Side-chain changes in a minibinder against a Bacillales cation transporter

The target is a cation transporter from Bacillales, possibly a single domain of it.

Target sequence: MITAKMIVQNMKTEQDKQKVDAVLHDVWGVRQVEADLTTKEVLISYNENAASLHDFEQAIIDCGYQLAPQAE

Starting binder sequence: SSKTFREILERLRRVSPEEYEKMRKFFEERGISFEEVLEVPAEGDLRDAMDNVFSYIKENNPEAFKEIRKGNRLGKLMMTAVKILERAD

Folding the sequences together gives this model.
């Protein structure tokens, strides 16, 4: 299990949060999703044998949201 | 118990022969023996059983593992299969 954080820049409403949550739960390997509308932070826990962070990032982009670059 | 992934795929074949064939072809096209996949132990719920397939391939065919993990390709087929089987029950 790996935990990762994404910043979803245009997740503004509760409906956006629910959509992001649903899309991420539809990626095989996900265990938990925690999204925060105030910080725009989305935390995921997932099985790294089944998925990579890129898979979750792509799912968010595909449903119409934008990701901030990860800070170093 | 001695349940294997074969039982899950036989259920899928009865409900959706099309999705069964997609999964069979997915493995064969990537050099993964479908007969070996069918014998993977299927313990726990459907999601646990399908995760066992990922672990099997990682251990036995690491080149193919990189391909099937990329873009969540096998994961998408497994999610579709699980949704079909859960709706059939």
């Amino acid at each position: 299990m790996i935990t990762a954080k994404m910043i979803v820049q245009n997740m503004k409403t509760e409906q956006d949060k629910q959509k992001v949550d649903a899309v991420l739960h539809d990626v095989w390997g996900v265990r938990q999703v925690e999204a925060d509308l105030t910080t725009k932070e989305v935390l995921i826990s997932y099985n790294e044998n089944a998925a990579s962070l890129h898979d979750f990032e792509q799912a968010i982009i595909d449903c119409g949201y934008q990701l901030a670059p990860q800070a170093e | 118990s001695s349940k294997t992934f074969r039982e899950i795929l036989e259920r899928l074949r009865r409900v959706s022969p099309e999705e069964y064939e997609k999964m069979r072809k997915f493995f064969e096209e990537r050099g993964i023996s479908f007969e070996e996949v069918l014998e993977v132990p299927a313990e726990g719920d459907l999601r646990d059983a399908m995760d066992n397939v990922f672990s099997y391939i990682k251990e036995n065919n690491p080149e193919a593992f990189k391909e099937i993990r990329k873009g969540n390709r096998l994961g998408k087929l497994m999610m579709t299969a699980v949704k079909i089987l859960e709706r059939a029950d």

All structures here are computed models, and every effect on binding is an estimate that has not been tested by experiment.

Once Phe54→Ala/Phe65→Met is adopted in the binder, it is predicted to hold the target more loosely than the starting design, our initial baseline. Phe54, in helix 4, lies against the target's Trp28, Asn49 and Ala50, while Phe65, in helix 5, rests on the target's Asn49. The mutant cannot be placed on the target with confidence, so its contacts are unknown. Trading an aromatic ring for a methyl group at position 54 could leave a gap beside all three target residues, but the two changes come together and neither can be blamed alone. The baseline stays.

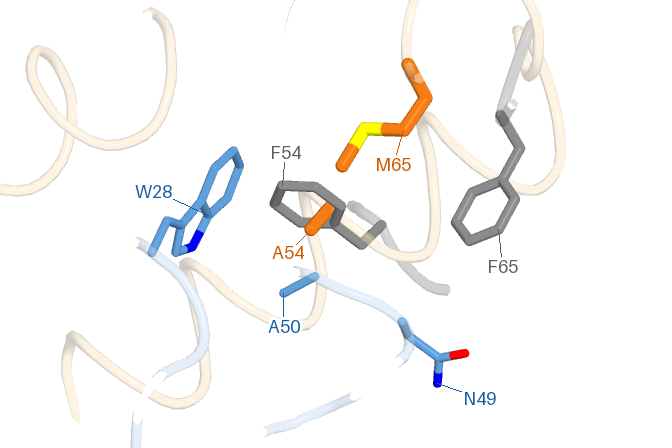
Phe54→Ala/Phe65→Met beside the target's Trp28, Asn49 and Ala50, with old side chains in gray, new ones in orange and target residues in blue. Only one of the repeated predictions is pictured each time, with dashes for its possible hydrogen bonds; the text counts only contacts that most of the models share.

The binder change Val40→Ile comes out as probably tighter than the baseline. Position 40 is in a loop, and neither side chain keeps up any contact with the target, so the interface does not explain the gain. Isoleucine's extra carbon might improve packing within the binder, though that is only a guess. Ile40 is carried into the new baseline.

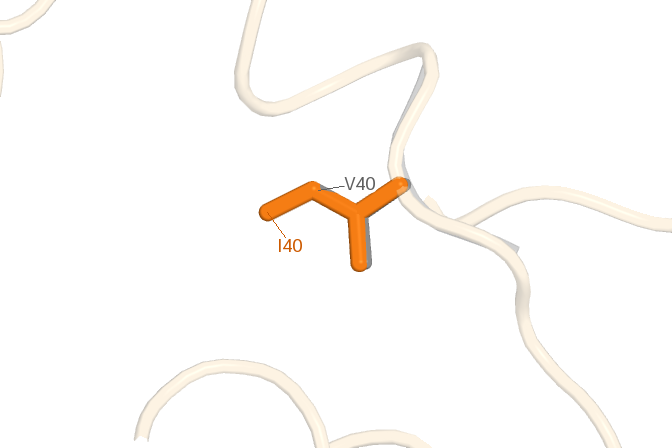
Val40→Ile in the binder, with no target residue near enough to be drawn.

If we introduce Ser55→Asp into the binder, predicted binding holds about steady. Ser55, in helix 4, forms a hydrogen bond with the target's Asn49, and aspartate bonds to both Asn47 and Asn49. The binder's Asp51 also gains packing against the target's Asn47, and its Arg69 against Ala51. A carboxylate is a natural partner for asparagine amides, but it is also costly to strip of water, so added contacts need not bring a net gain. The baseline keeps serine.

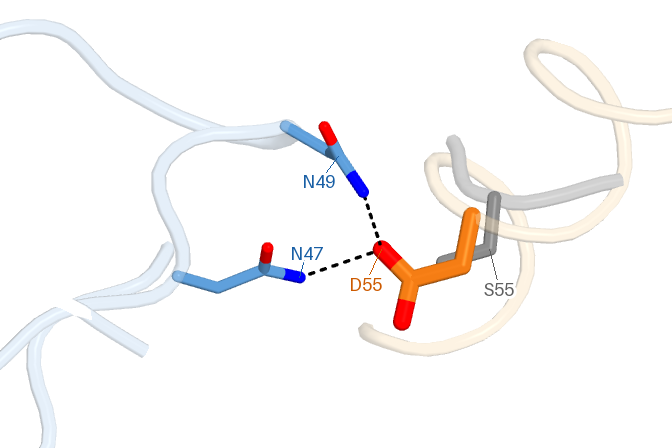
Ser55→Asp in the binder, with the target's Asn47 and Asn49.

For the binder mutant Met50→Tyr/Asp51→Ser, the computed verdict is strongly destabilizing for binding. Both positions are in helix 4, where Met50 packs against the target's Trp28 and Asp51 forms hydrogen bonds with Trp28 and Asn47. No reliable bound arrangement emerges for the mutant. A stiff tyrosine ring may not fit where methionine bends around the tryptophan, and serine may be too short to reach aspartate's partners. Either or both could be responsible, and neither change is kept.

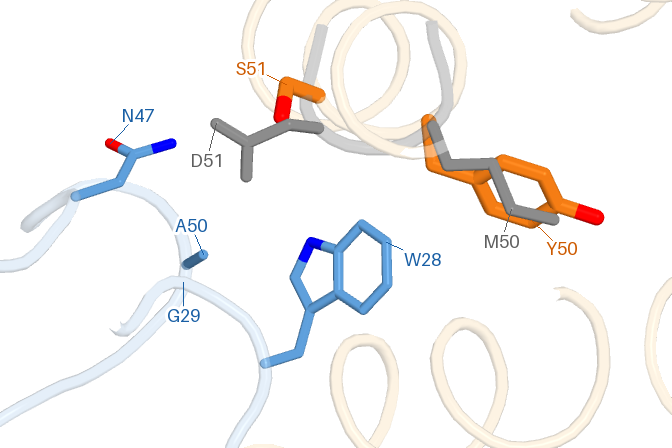
Met50→Tyr/Asp51→Ser laid onto the earlier design's pose, with the target's Trp28, Gly29, Asn47 and Ala50.

As for Asp51→Asn/Lys58→Glu, this binder is expected to hold the target far more loosely than the baseline. The changes replace two polar contacts on helix 4: the hydrogen bonds from Asp51 to the target's Trp28 and Asn47, and the one from Lys58 to its Asn49. Again the model finds no trustworthy placement. Asparagine keeps the size of aspartate but swaps an acceptor oxygen for a donor group, while glutamate reverses lysine's charge. Both mutants that alter Asp51 fare very poorly, which suggests that it matters, although each carries a second change. The baseline is retained.

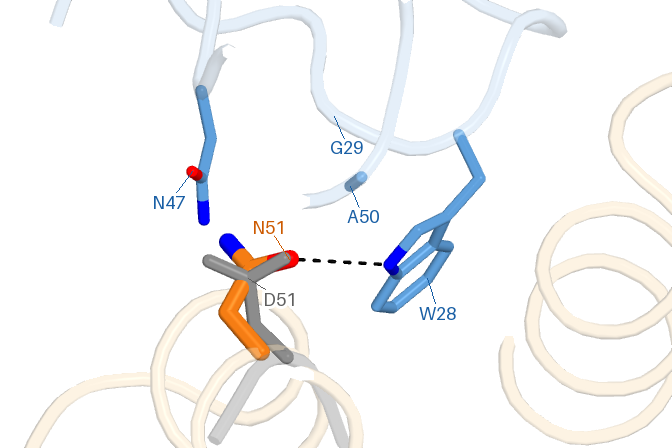
Asp51→Asn in the binder, with the target's Trp28, Gly29, Asn47 and Ala50.

With Val82→Ala in the binder, modeled binding suffers. Val82, in helix 6, is one of several nonpolar side chains gathered around the target's Trp28, and with alanine there the binding geometry becomes uncertain. Since this is a single change, the loss belongs to position 82. Removing two methyl groups probably leaves the tryptophan's large, flat ring less well enclosed. Valine stays.

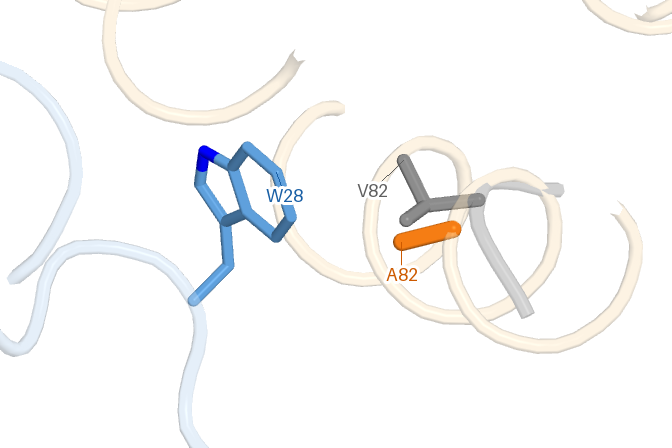
Val82→Ala in the binder, with the target's Trp28.

Once the binder takes on Asn72→Trp/Gly75→Trp, it is predicted to bind much more weakly. Asn72, in a loop, forms a hydrogen bond to the backbone of the target's Ala50 and lies against the target's Asp55. Gly75, in helix 6, only grazes the target's Trp28. The mutant has no dependable bound structure. A glycine close to the target can look like room to fill, but it may instead be what lets the two surfaces approach. Two tryptophans plausibly crowd this area, though their separate effects are unknown. Both are discarded.

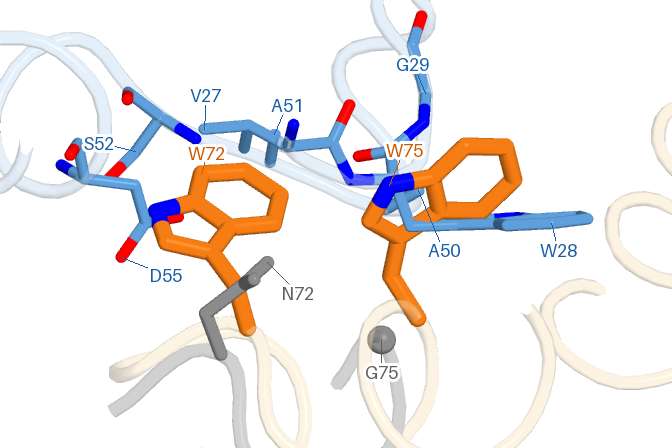
Asn72→Trp/Gly75→Trp laid onto the earlier design's pose, with target residues including Trp28, Ala50 and Asp55.

The binder mutant Phe65→His/Arg69→Met comes out as probably far tighter than the baseline. Both positions are in helix 5, facing a target loop. Phe65 simply packs against the target's Asn49, whereas histidine keeps that packing and adds a hydrogen bond to the same residue's backbone. Arg69 bonds to the backbone of the target's Glu48, Asn49 and Ala51 and touches Asn49. Methionine gives up those bonds and lies across Asn49, Ala50 and Ala51. The binder's Lys58 also gains packing against Asn49.

The chemistry seems well matched, with a polar ring meeting an exposed backbone group and a flexible nonpolar chain covering two alanines. The credit cannot be divided between the changes, however, and His65 and Met69 enter the baseline together.

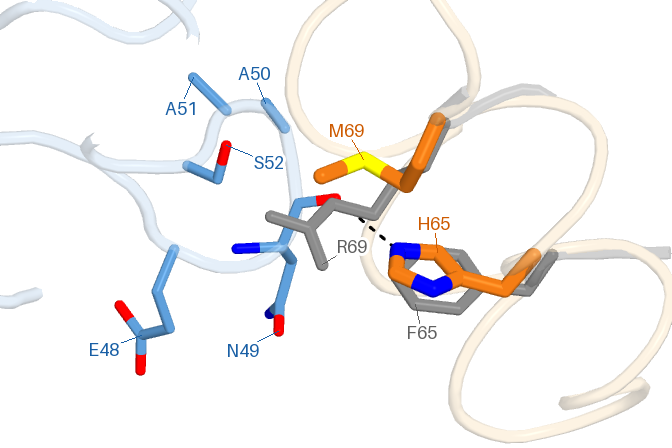
Phe65→His/Arg69→Met in the binder, with the target loop from Glu48 to Ser52.

If we then introduce Met69→Tyr into the binder, we see looser predicted binding. Tyrosine keeps methionine's packing on the target's Asn49, Ala50 and Ala51, extends it to Ser52, and forms hydrogen bonds to the backbone of Glu48 and Ala51. The binder's Asn72 also regains a bond to the backbone of Ala50. The richer set of contacts does not account for the poorer result. Arginine reached those same Glu48 and Ala51 backbone groups, so one inference is that a pliable nonpolar fit is worth more at position 69 than hydrogen bonds are. Methionine remains.

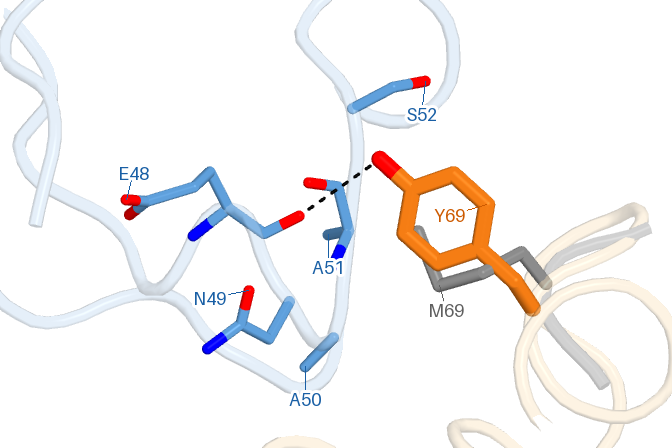
Met69→Tyr in the binder, with the target loop from Glu48 to Ser52.

For Ser55→Asp, made now in the binder carrying His65 and Met69, the computed verdict is stabilizing for binding. Serine bonds to and packs against the target's Asn49, while aspartate again spans Asn47 and Asn49 with hydrogen bonds. These are the partners it had when the change was neutral, so its own contacts do not explain the difference. Perhaps the altered helix 5 seats the target loop in a way that makes the extra bond worthwhile. A change that does nothing in one background can be worth retesting in another. Asp55 joins the binder's baseline.

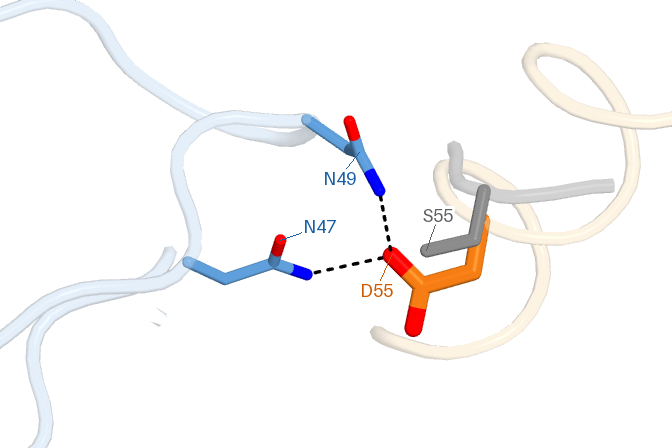
Ser55→Asp in the binder carrying His65 and Met69, with the target's Asn47 and Asn49.

As for Met50→Leu, the binder is expected to hold the target more loosely. Leucine packs against the target's Trp28 from helix 4 just as methionine does, so no partner is lost. The difference may lie in the quality of the fit: methionine is unbranched and has a polarizable sulfur that sits well against aromatic rings, while leucine is branched and less adaptable. The baseline keeps Met50.

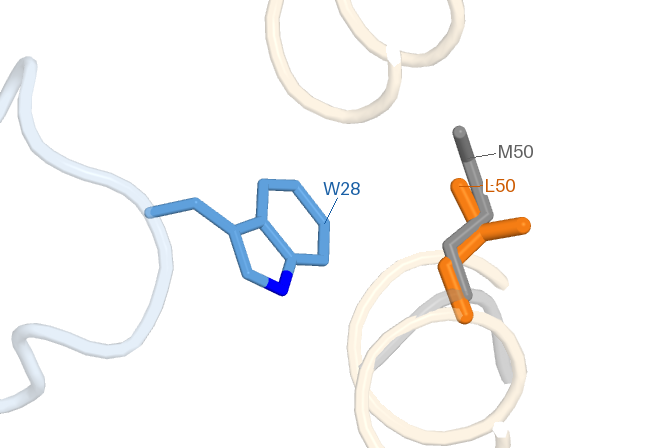
Met50→Leu in the binder, with the target's Trp28.

With Val82→Ala made in the current binder, modeled binding suffers badly. Valine still packs against the target's Trp28, and the alanine mutant once more lacks a credible placement on the target. The gains made along the target's Asn49 loop do not appear to make up for weaker support around the tryptophan. Val82 is retained.

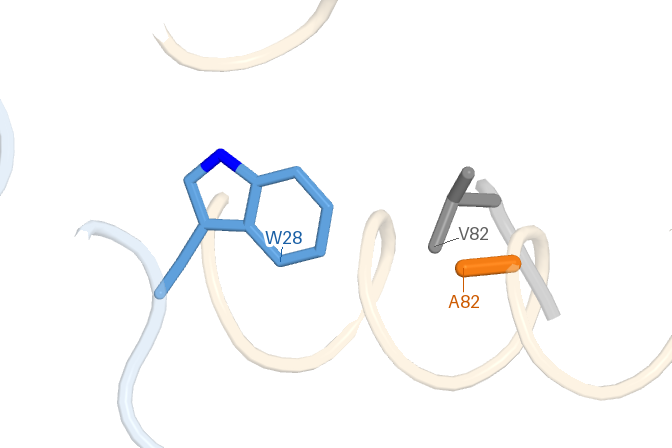
Val82→Ala in the binder carrying Asp55, His65 and Met69, with the target's Trp28.

Once Arg30→His is adopted, the binder is predicted to hold the target far more loosely. Position 30 lies in helix 2, and neither residue has a lasting contact with the target. At the interface, the binder's Asp51 loses its packing against the target's Trp28, which seems too little to explain so large a drop. Arginine may help maintain the binder's own fold, but the contacts do not establish this. The change is dropped.

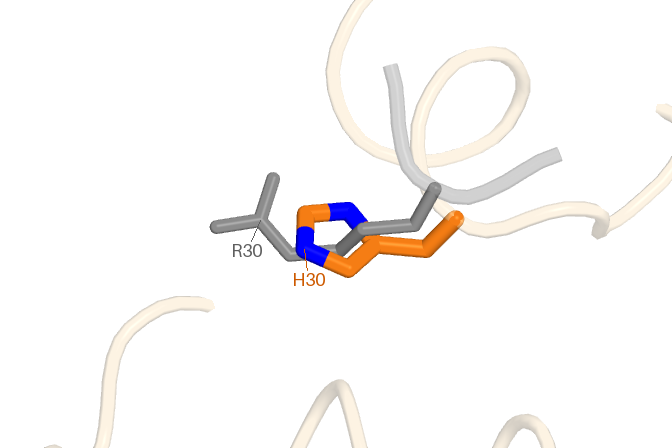
Arg30→His in the binder, with no target residue close enough to appear.

The binder change Ser2→Asn comes out as probably indistinguishable from the baseline. This loop position near the start of the chain makes no consistent contact with the target in either form. Exchanging one small polar residue for another there would be expected to matter little. Serine is kept.

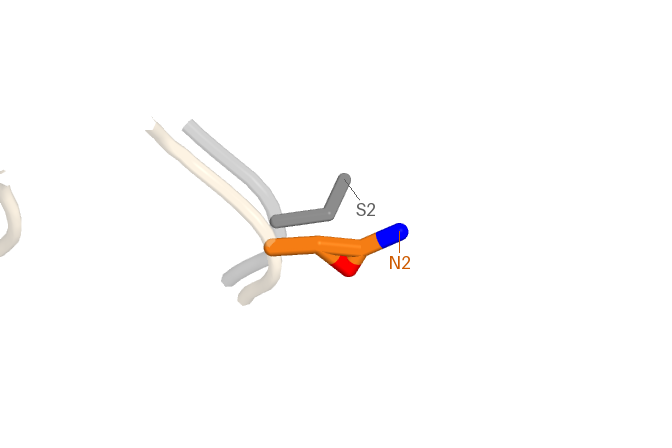
Ser2→Asn in the binder, with no target residue in range to be drawn.

If we introduce Val82→Ile into the binder, predicted binding loosens. Isoleucine packs against the target's Trp28 as valine does, but brings one more carbon. Since the smaller alanine also does worse, the space beside the tryptophan appears to be sized for valine, with an underfilled gap on one hand and slight crowding on the other. The baseline is unchanged.

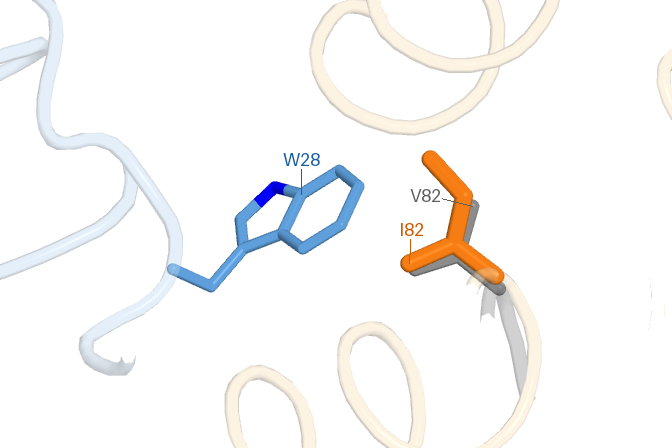
Val82→Ile in the binder, with the target's Trp28.

For the binder mutant Met50→Leu/Lys70→Glu, the computed verdict is destabilizing for binding. Leucine again preserves the contact with the target's Trp28, while loop position 70 has no sustained target contact as either lysine or glutamate. Met50→Leu is already unfavorable alone and could account for the result. The charge reversal does not rescue it, and neither change is carried forward.

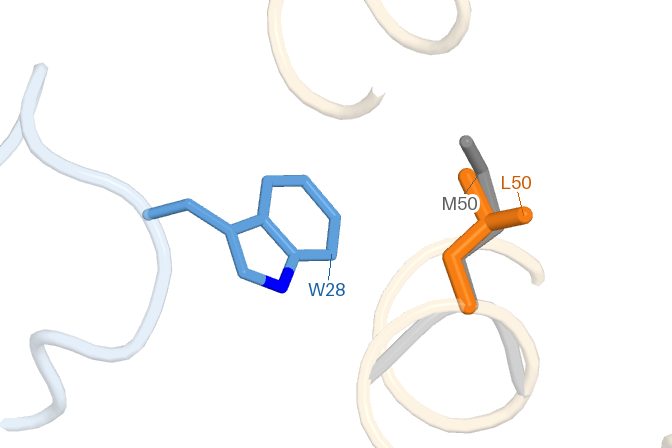
Met50→Leu in the binder, shown against the target's Trp28.

As for Lys58→Met, the binder is expected to hold the target about as well as the baseline does. In this background Lys58 packs against the target's Asn49 from helix 4, and methionine does the same. The long nonpolar stretch that the two side chains share seems to be enough here, with little need for the positive charge. Lysine stays.

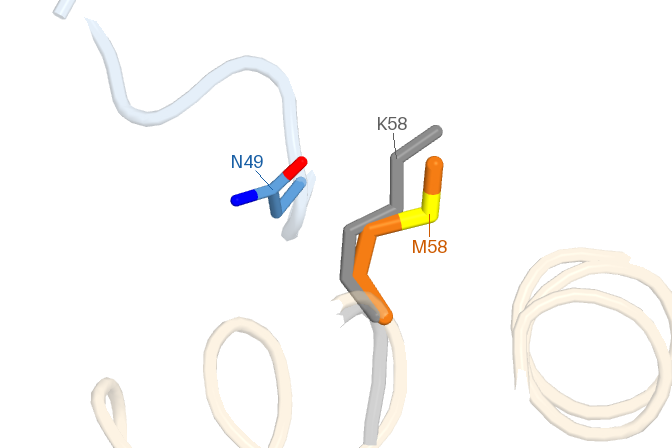
Lys58→Met in the binder, with the target's Asn49.

The best design overall carries Val40→Ile/Ser55→Asp/Phe65→His/Arg69→Met. It is predicted to bind far better than the starting binder, and its interface is modeled with confidence.

Final binder sequence: SSKTFREILERLRRVSPEEYEKMRKFFEERGISFEEVLEIPAEGDLRDAMDNVFDYIKENNPEAHKEIMKGNRLGKLMMTAVKILERAD

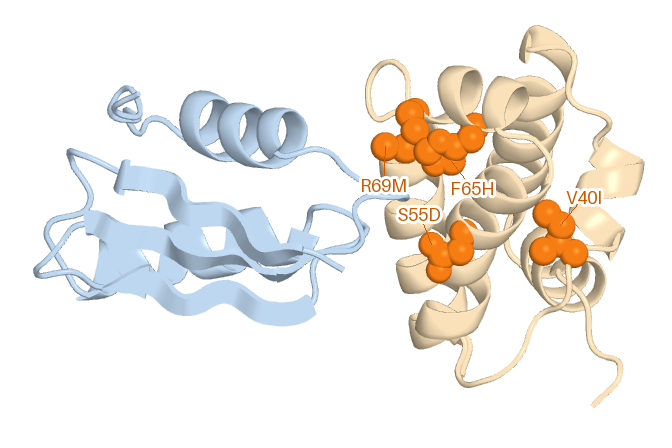
The whole final complex, with the target in pale blue, the binder in pale orange and the side chains that differ from the start as orange spheres.

The predictions favor a binder that closely encloses the target's Trp28, here with Arg47, Met50, Phe54, Met78, Met79 and Val82. Shape matters as well as nonpolar character: position 50 prefers methionine to leucine, and position 82 prefers valine to both a smaller and a larger residue. The binder's Asp51 appears worth preserving, since it forms hydrogen bonds with the target's Trp28 and Asn47 and, in the final model, a salt bridge with Arg31. The binder's Lys83 pairs with the target's Asp26, although that contact is not tested.

Along the target loop from Asn47 to Ala51, the predictions favor a mixture of polar and nonpolar partners. The binder's His65 meets the backbone of Asn49, its flexible Met69 covers Asn49 and the two alanines, and with those in place its Asp55 pays off by bridging the two asparagines. Binder position 58 accepts either lysine or methionine against Asn49.

The models argue against shrinking the side chains around the target's Trp28, placing tyrosine at binder position 69, or putting tryptophans at 72 and 75 together. They also favor keeping the binder's Ile40 and Arg30, although neither has a steady contact with the target, so a position away from the interface should not be assumed free to change.